A binder for this site on the gp53-like domain-containing protein from Escherichia had to solve a chemical problem: covering the aromatic and aliphatic side chains of a β-sheet while accommodating the hydroxyls and backbone groups around them. All structures and outcomes here are a structural model's predictions, plausible but untested by experiment.

Target: MSSFLSGSTASAFWYKLPCGMVVMGGNASGITSGTAGNAVFFPIPFPNACSSVVVTLVSNGLYADTVSFNTYIPGTDRFNVYTNTSGTYTIYYLAVGS

Starting design, an 82-residue helical minibinder: SEEERFLMKALRLMFKFMRVRSPKEEREAMEEMDRLLDEALEIGNPLLAKIFYHMMMIAGGREMRREIEERFRRFRERWRRR

Here is the predicted structure of the unmutated complex.
């Protein structure tokens, strides 16, 4: 079976390691404030679980805002990201799991 | 595998960048980044290079992002000439 061991799209990538670890990441745009949060879907679902996600603001200059993000991982196919700072942001994310 | 070892080194370096507290630590982290870029070029897998770029952009503070981008710009030029 072709297993999709690794691949990418314009905005995301995934890499399955022989040990079973999966590393995924990419960009997500349209991230905004509010208690509803922002769903960011992985390019492929983790087979078992997403263990950790880190995010950071995409900045294009010296005047980049200081913006805090919080994350929550409700399942295997996405994470939610939250901020209290009003605006519309693009983030880099990196997720690891198995 | 060589690719797995590369990704583990890259992940470790990402956390090192997040913990940088001094110019000395910054220089050490940048030197390791240079060595890993050489490894990525030798391995020749463009997906690993893309993943490494992403890891470094996540890890960089605003001060280091410009230097990280310049190194990847030079890396992409070396890649193209291969």
């Amino acid at each position: 079976m072709s297993s999709f061991l690794s691949g990418s799209t314009a905005s995301a990538f995934w890499y399955k390691l022989p040990c079973g670890m999966v590393v995924m990441g990419g960009n997500a745009s349209g991230i905004t404030s509010g208690t509803a949060g922002n769903a960011v879907f992985f390019p492929i679902p983790f087979p078992n679980a997403c263990s950790s996600v880190v995010v950071t603001l995409v900045s294009n200059g010296l005047y980049a805002d200081t913006v805090s993000f919080n994350t929550y991982i409700p399942g295997t196919d996405r994470f939610n990201v939250y901020t209290n700072t009003s605006g519309t942001y693009t983030i880099y994310y990196l997720a690891v799991g198995s | 595998s060589e690719e797995e070892r590369f990704l583990m080194k890259a992940l470790r370096l990402m956390f090192k960048f997040m913990r940088v507290r001094s110019p000395k630590e910054e220089r050490e982290a940048m030197e390791e980044m240079d060595r890993l870029l050489d490894e990525a070029l030798e391995i020749g897998n463009p997906l690993l290079a893309k993943i490494f770029y992403h890891m470094m952009m996540i890890a960089g503070g605003r001060e280091m992002r410009r230097e990280i981008e310049e190194r990847f710009r030079r890396f992409r030029e070396r890649w193209r000439r291969r």

The binder's first and third helices lay against the target's F13, Y15, L17, Y92 and L94. Below, edited residues belong to the binder and the residues they touch to the target. Each variant was made from, and compared with, the working design, the best found up to then.

## Variant 1: E3W+I58W

E3 hydrogen-bonded to Y15, and I58 rested on V54, T56, Y92, Y93 and L94. The double edit brought a large predicted loss and was discarded. No reliable binding arrangement emerged. Tryptophan may have been too bulky for the space I58 filled, though either edit could have been responsible.

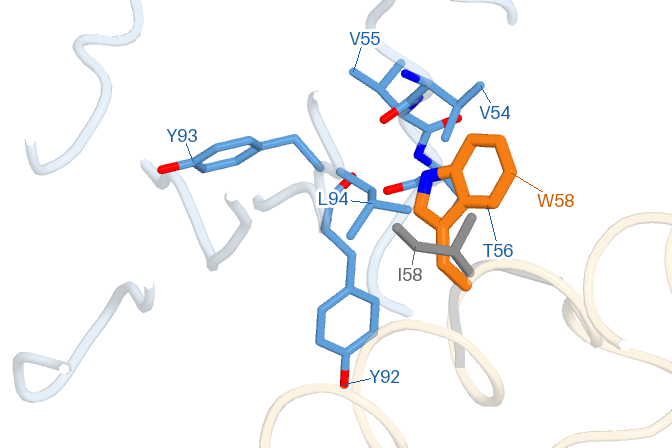
I58W, overlaid on the earlier pose near V54, T56, Y92 and L94, with the old side chain gray, the new one orange and target residues blue. Only one of the repeated predictions is pictured each time, with dashes for its possible hydrogen bonds; the discussion ignores those that don't recur across predictions.

## Variant 2: L48R+I51N

L48 touched Y15, and I51 touched both F13 and Y15. By the model, this variant was far less likely to bind, and it was dropped. It could not be placed with confidence, perhaps because two polar side chains made a poor cover for aromatic rings.

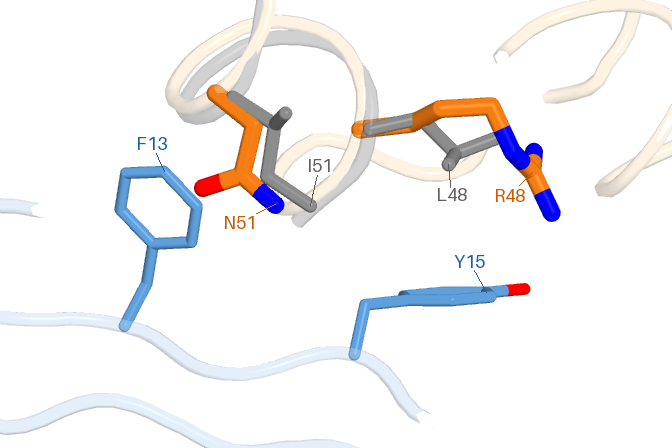
I51N and L48R, overlaid on the earlier pose beside F13 and Y15.

## Variant 3: L48I+R66L

L48 lay against Y15, while R66 had no lasting contact. The prediction hardly moved, so the starting design stayed. I48 still met Y15 and L66 remained free, suggesting that a similar aliphatic side chain could serve at 48.

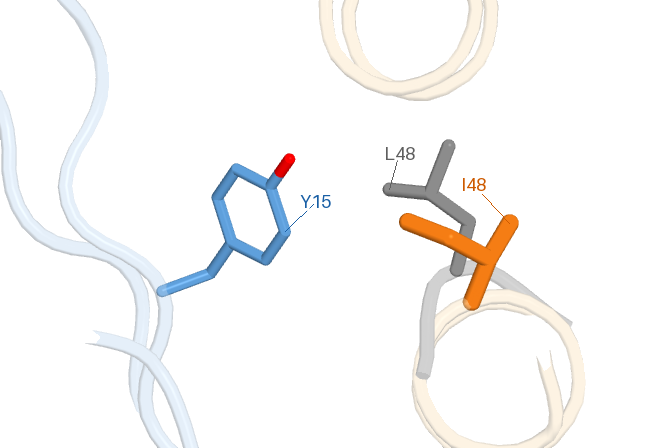
L48I beside Y15.

## Variant 4: Y53E

Y53, in the third helix, only grazed Y92. Its replacement gave a predicted gain and entered the working design. E53 made no persistent contact, so the interface offered no clear explanation. Glutamate may simply have suited an exposed helical position.

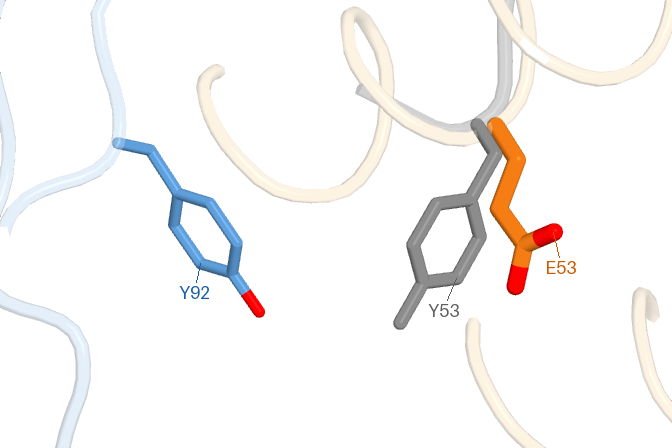
Y53E near Y92.

## Variant 5: S1D+K50R

S1 had no regular partner, and K50 hydrogen-bonded to the backbone of T9. The variant was more likely to bind, by the model, and both edits were kept. D1 brushed P18, while R50 bonded to S8 and the backbones of T9 and A10. Arginine's several donors plausibly suited this loop, although its effect was not separated from D1's.

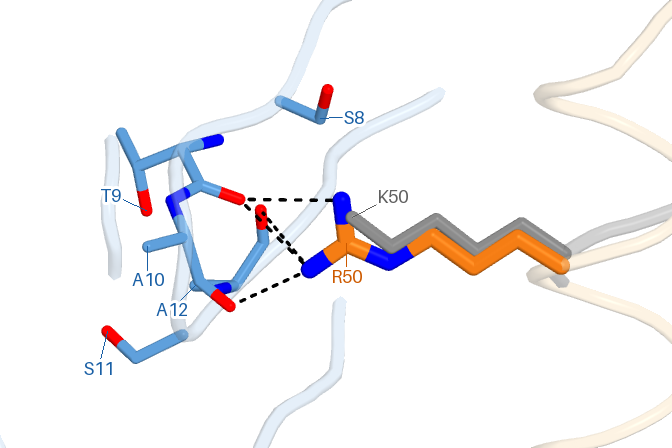
K50R beside target residues S8 to A12.

## Variant 6: E3L+R62V

E3 bonded to Y15; R62, in a binder loop, lay on Y63 and formed a salt bridge with D65. A large predicted loss ruled the pair out. L3 rested on Y15 and V62 on A64, while the binder's L48 lost Y15. Two polar interactions and a packing contact had gone together, leaving the cause unresolved.

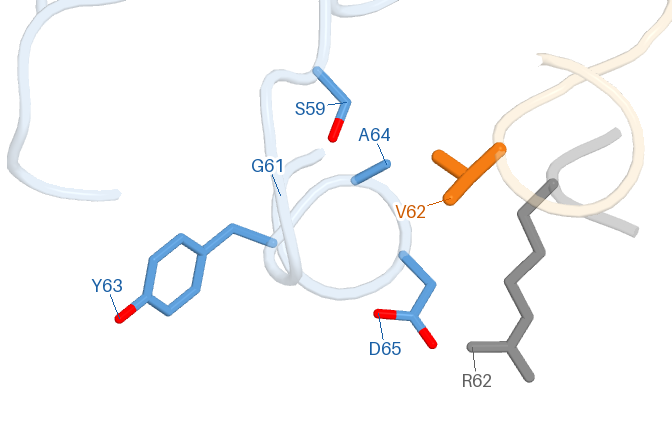
R62V near Y63, A64 and D65.

## Variant 7: P23E

P23, in the second helix, had no stable contact with the target. Predicted binding was essentially unchanged, and the edit was not adopted. E23 also stayed clear. Elsewhere, the binder's R62 gained packing against D65 and R50 lost its bond to A10, with little apparent net effect.

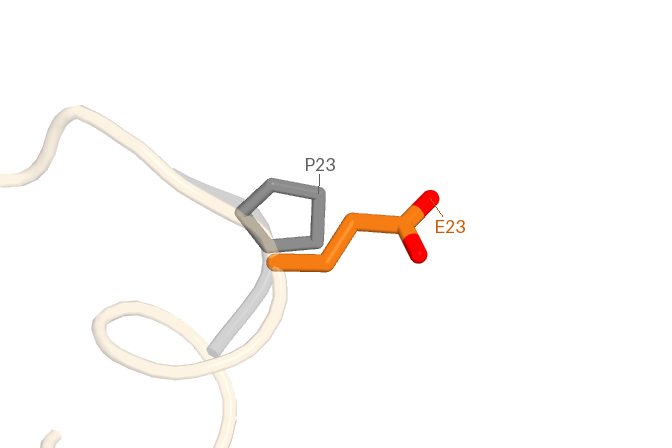
P23E, with no target residue close enough to draw.

## Variant 8: E2R+M8F+A59G

Of these three residues, only M8 consistently touched the target, at M21. The result was a predicted gain, and all three edits were carried forward. F8 reached L17, C19 and M21, R2 and G59 made no lasting contacts, and the binder's H54 slipped off G25. Broader coverage of this nonpolar patch was a plausible reason, but F8 was never tried alone.

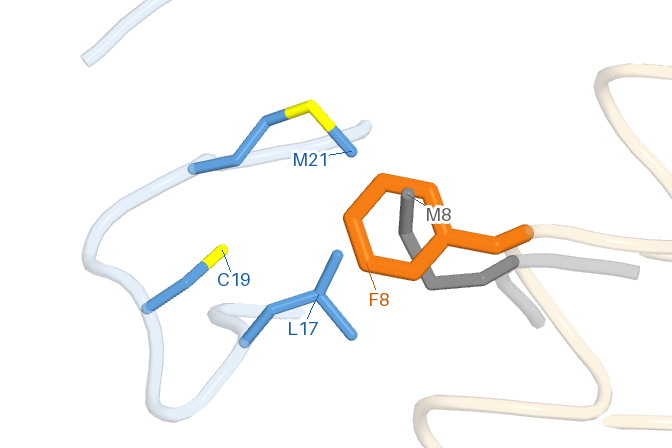
M8F against L17, C19 and M21.

## Variant 9: E4M+L48H+R62N

E4 lay on L17 and P18, L48 on Y15, and R62 was salt-bridged to D65. The model rated this combination much less likely to bind, so it was set aside. M4 kept the same neighbours, H48 both touched and hydrogen-bonded to Y15, and N62 only skimmed L57, S59 and D65. The binder's E3 lost Y15, F8 lost M21 and M18 lost V54, although H54 regained G25. The new hydrogen bond apparently could not offset the wider loosening.

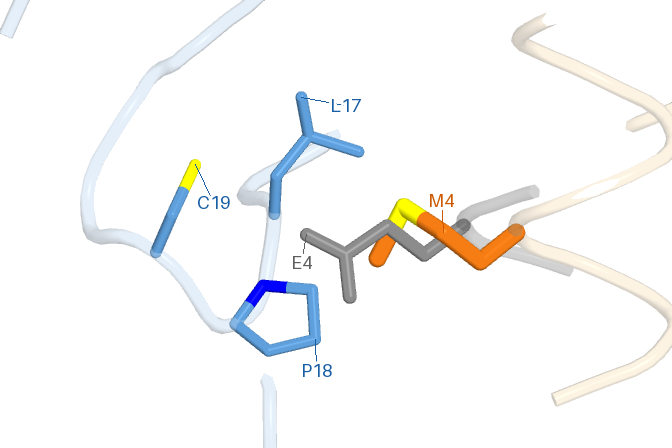
E4M beside L17, P18 and C19.

## Variant 10: E4Y+F8Y+L47N

E4 touched L17 and P18; F8 covered L17, C19 and M21; L47 met S6, G7 and Y15. Predicted binding fell steeply, and none of the edits survived. The model found no dependable placement. Polar groups at two nonpolar contacts, or extra bulk at 4, could have been the cause.

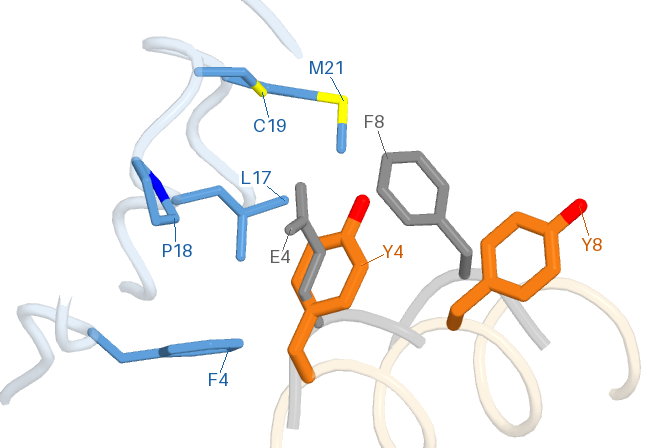
E4Y and F8Y near L17, P18, C19 and M21.

## Variant 11: M55R+M57L

M55 rested on L94 and M57 on Y92. This pair was rejected after a large predicted loss, with no trustworthy pose. A charge against L94 seemed the likelier problem, though leucine's branching might also have fitted poorly.

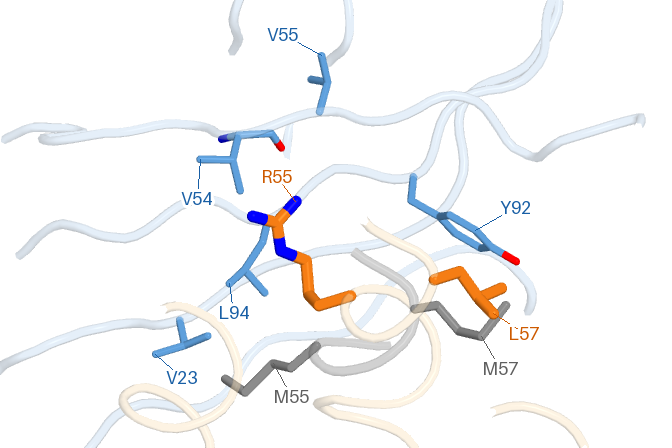
M57L and M55R, overlaid on the earlier pose near Y92 and L94.

## Variant 12: E3T

This edit again replaced E3, the hydrogen-bond partner of Y15. The variant was about as likely to bind, by the model, and E3 stayed. T3 leaned on Y15 instead, so the bond appeared dispensable and probably did not alone explain earlier losses.

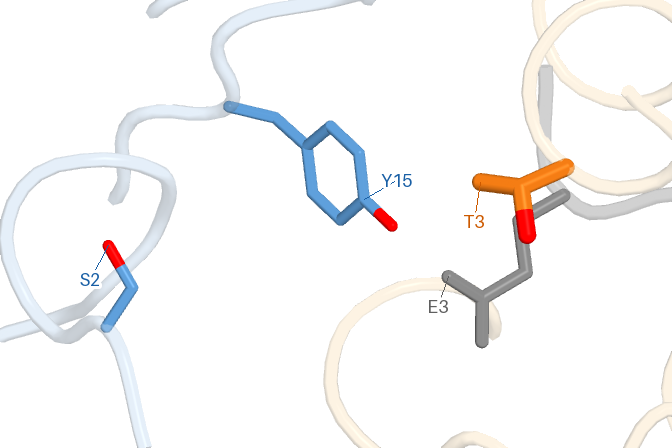
E3T near S2 and Y15 of the target.

## Variant 13: L48K+R50L

L48 contacted Y15, while R50 now bonded to S8 and the backbones of T9, A10 and A12. The predicted loss was large, and the working design stood. K48 scarcely reached Y15, L50 settled on F13, and the binder shifted. Its I58 and R65 gained contacts, but E3, E4 and F8 each lost one. Leucine's side chain cannot hydrogen-bond, so the loop probably lost an anchor as the cover on Y15 thinned.

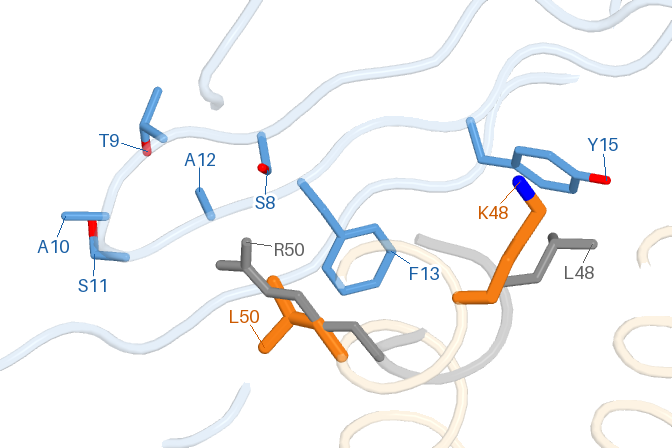
R50L and L48K near target residues S8 to F13 and Y15.

## Variant 14: L7Y+M14L+I58Y

L7 touched Y15 and L17, M14 touched L94, and I58 sat among T56, Y92, Y93 and L94. By the model, the variant was far less likely to bind, and it was abandoned. Its position on the target was uncertain. As in variant 1, a large ring at 58 may have crowded the sheet, but other edits again accompanied it.

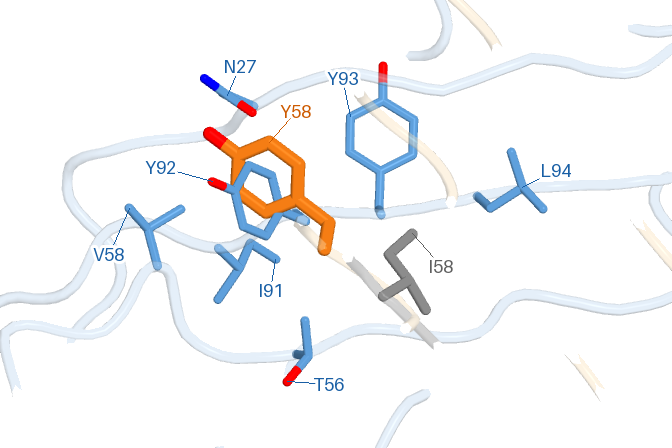
I58Y, overlaid on the earlier pose near T56, Y92, Y93 and L94.

## Variant 15: D1L+E3L+L48Y

D1 brushed P18, while E3 and L48 both engaged Y15. The edits produced a large predicted loss and were not retained. None of the new side chains held a contact, and the binder's E4, F8 and M18 lost L17, M21 and V54, respectively. Altering both partners of Y15 may have unseated the first helix.

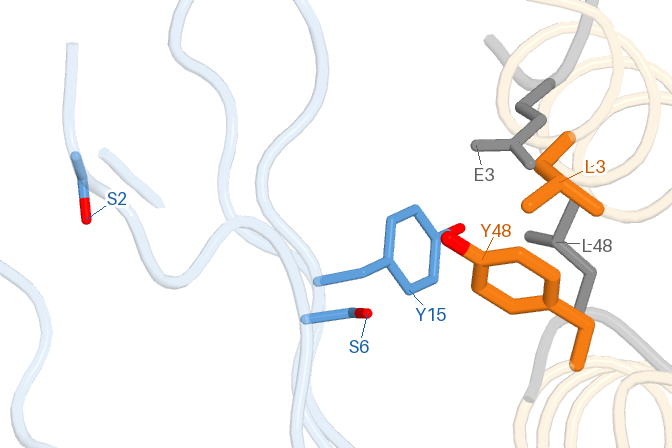
E3L and L48Y near S2, S6 and Y15 of the target.

## Variant 16: H54N+R62L

H54 touched F13, G26 and Y92 and bonded to the backbones of G26 and Y93; R62 paired with D65. A predicted gain made this the working design. N54 kept F13 and the Y93 bond, and L62 lay on L57 and A64. The binder's I58 gained V54 and R65 gained Y92, while R50 lost A12. The salt bridge therefore seemed replaceable. Leucine, reaching L57 where valine had not, or a smaller residue at 54 may have improved the fit.

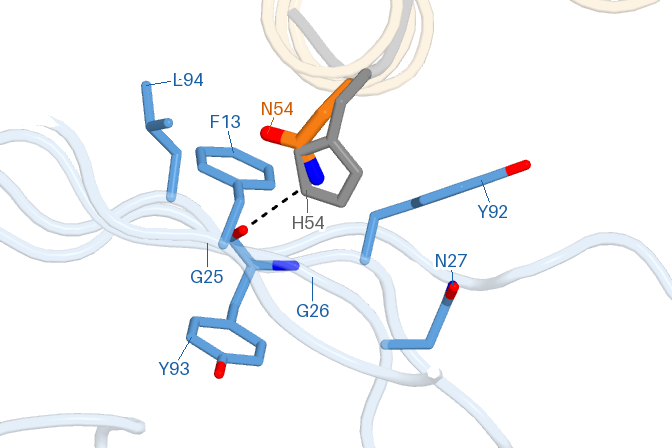
H54N near F13, G26, Y92 and Y93.

## The resulting design

The best design carried S1D+E2R+M8F+K50R+Y53E+H54N+A59G+R62L. By the model, it was far more likely to bind than the starting design, and its interface was confidently predicted.

Final sequence: DREERFLFKALRLMFKFMRVRSPKEEREAMEEMDRLLDEALEIGNPLLARIFENMMMIGGGLEMRREIEERFRRFRERWRRR

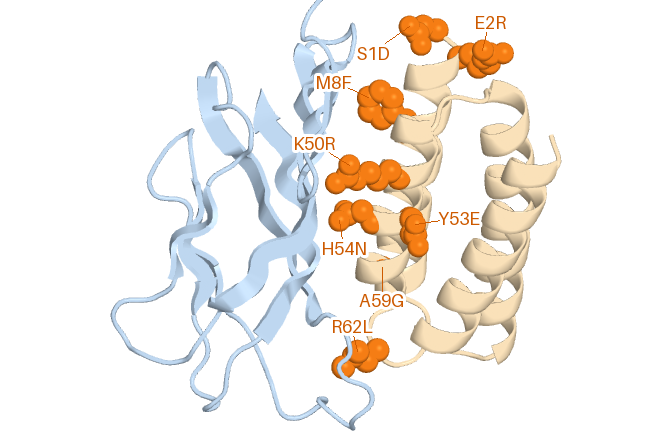
The final complex, with the target pale blue, the binder pale orange and side chains that differ from the start as orange spheres.

## What this target wants

The predictions favored a nonpolar core: binder L7, L47, L48 and I51 around the target's Y15; M14, M55, M57 and I58 over Y92 and L94; F8 near C19 and M21; and L62 on L57 and A64. Polar side chains suited exposed backbone, with binder R50 bonding to T9 and A10, N54 to Y93, and R65 to L57. Glutamate was preferred to tyrosine at 53, while threonine at 3 and isoleucine at 48 were tolerated.

The model disfavored variants with large rings at 58, polar or charged replacements at 47, 48, 51 or 55, or leucine at 3 or 50. Each came with other edits, so these are cautions about combinations rather than proven effects of single residues.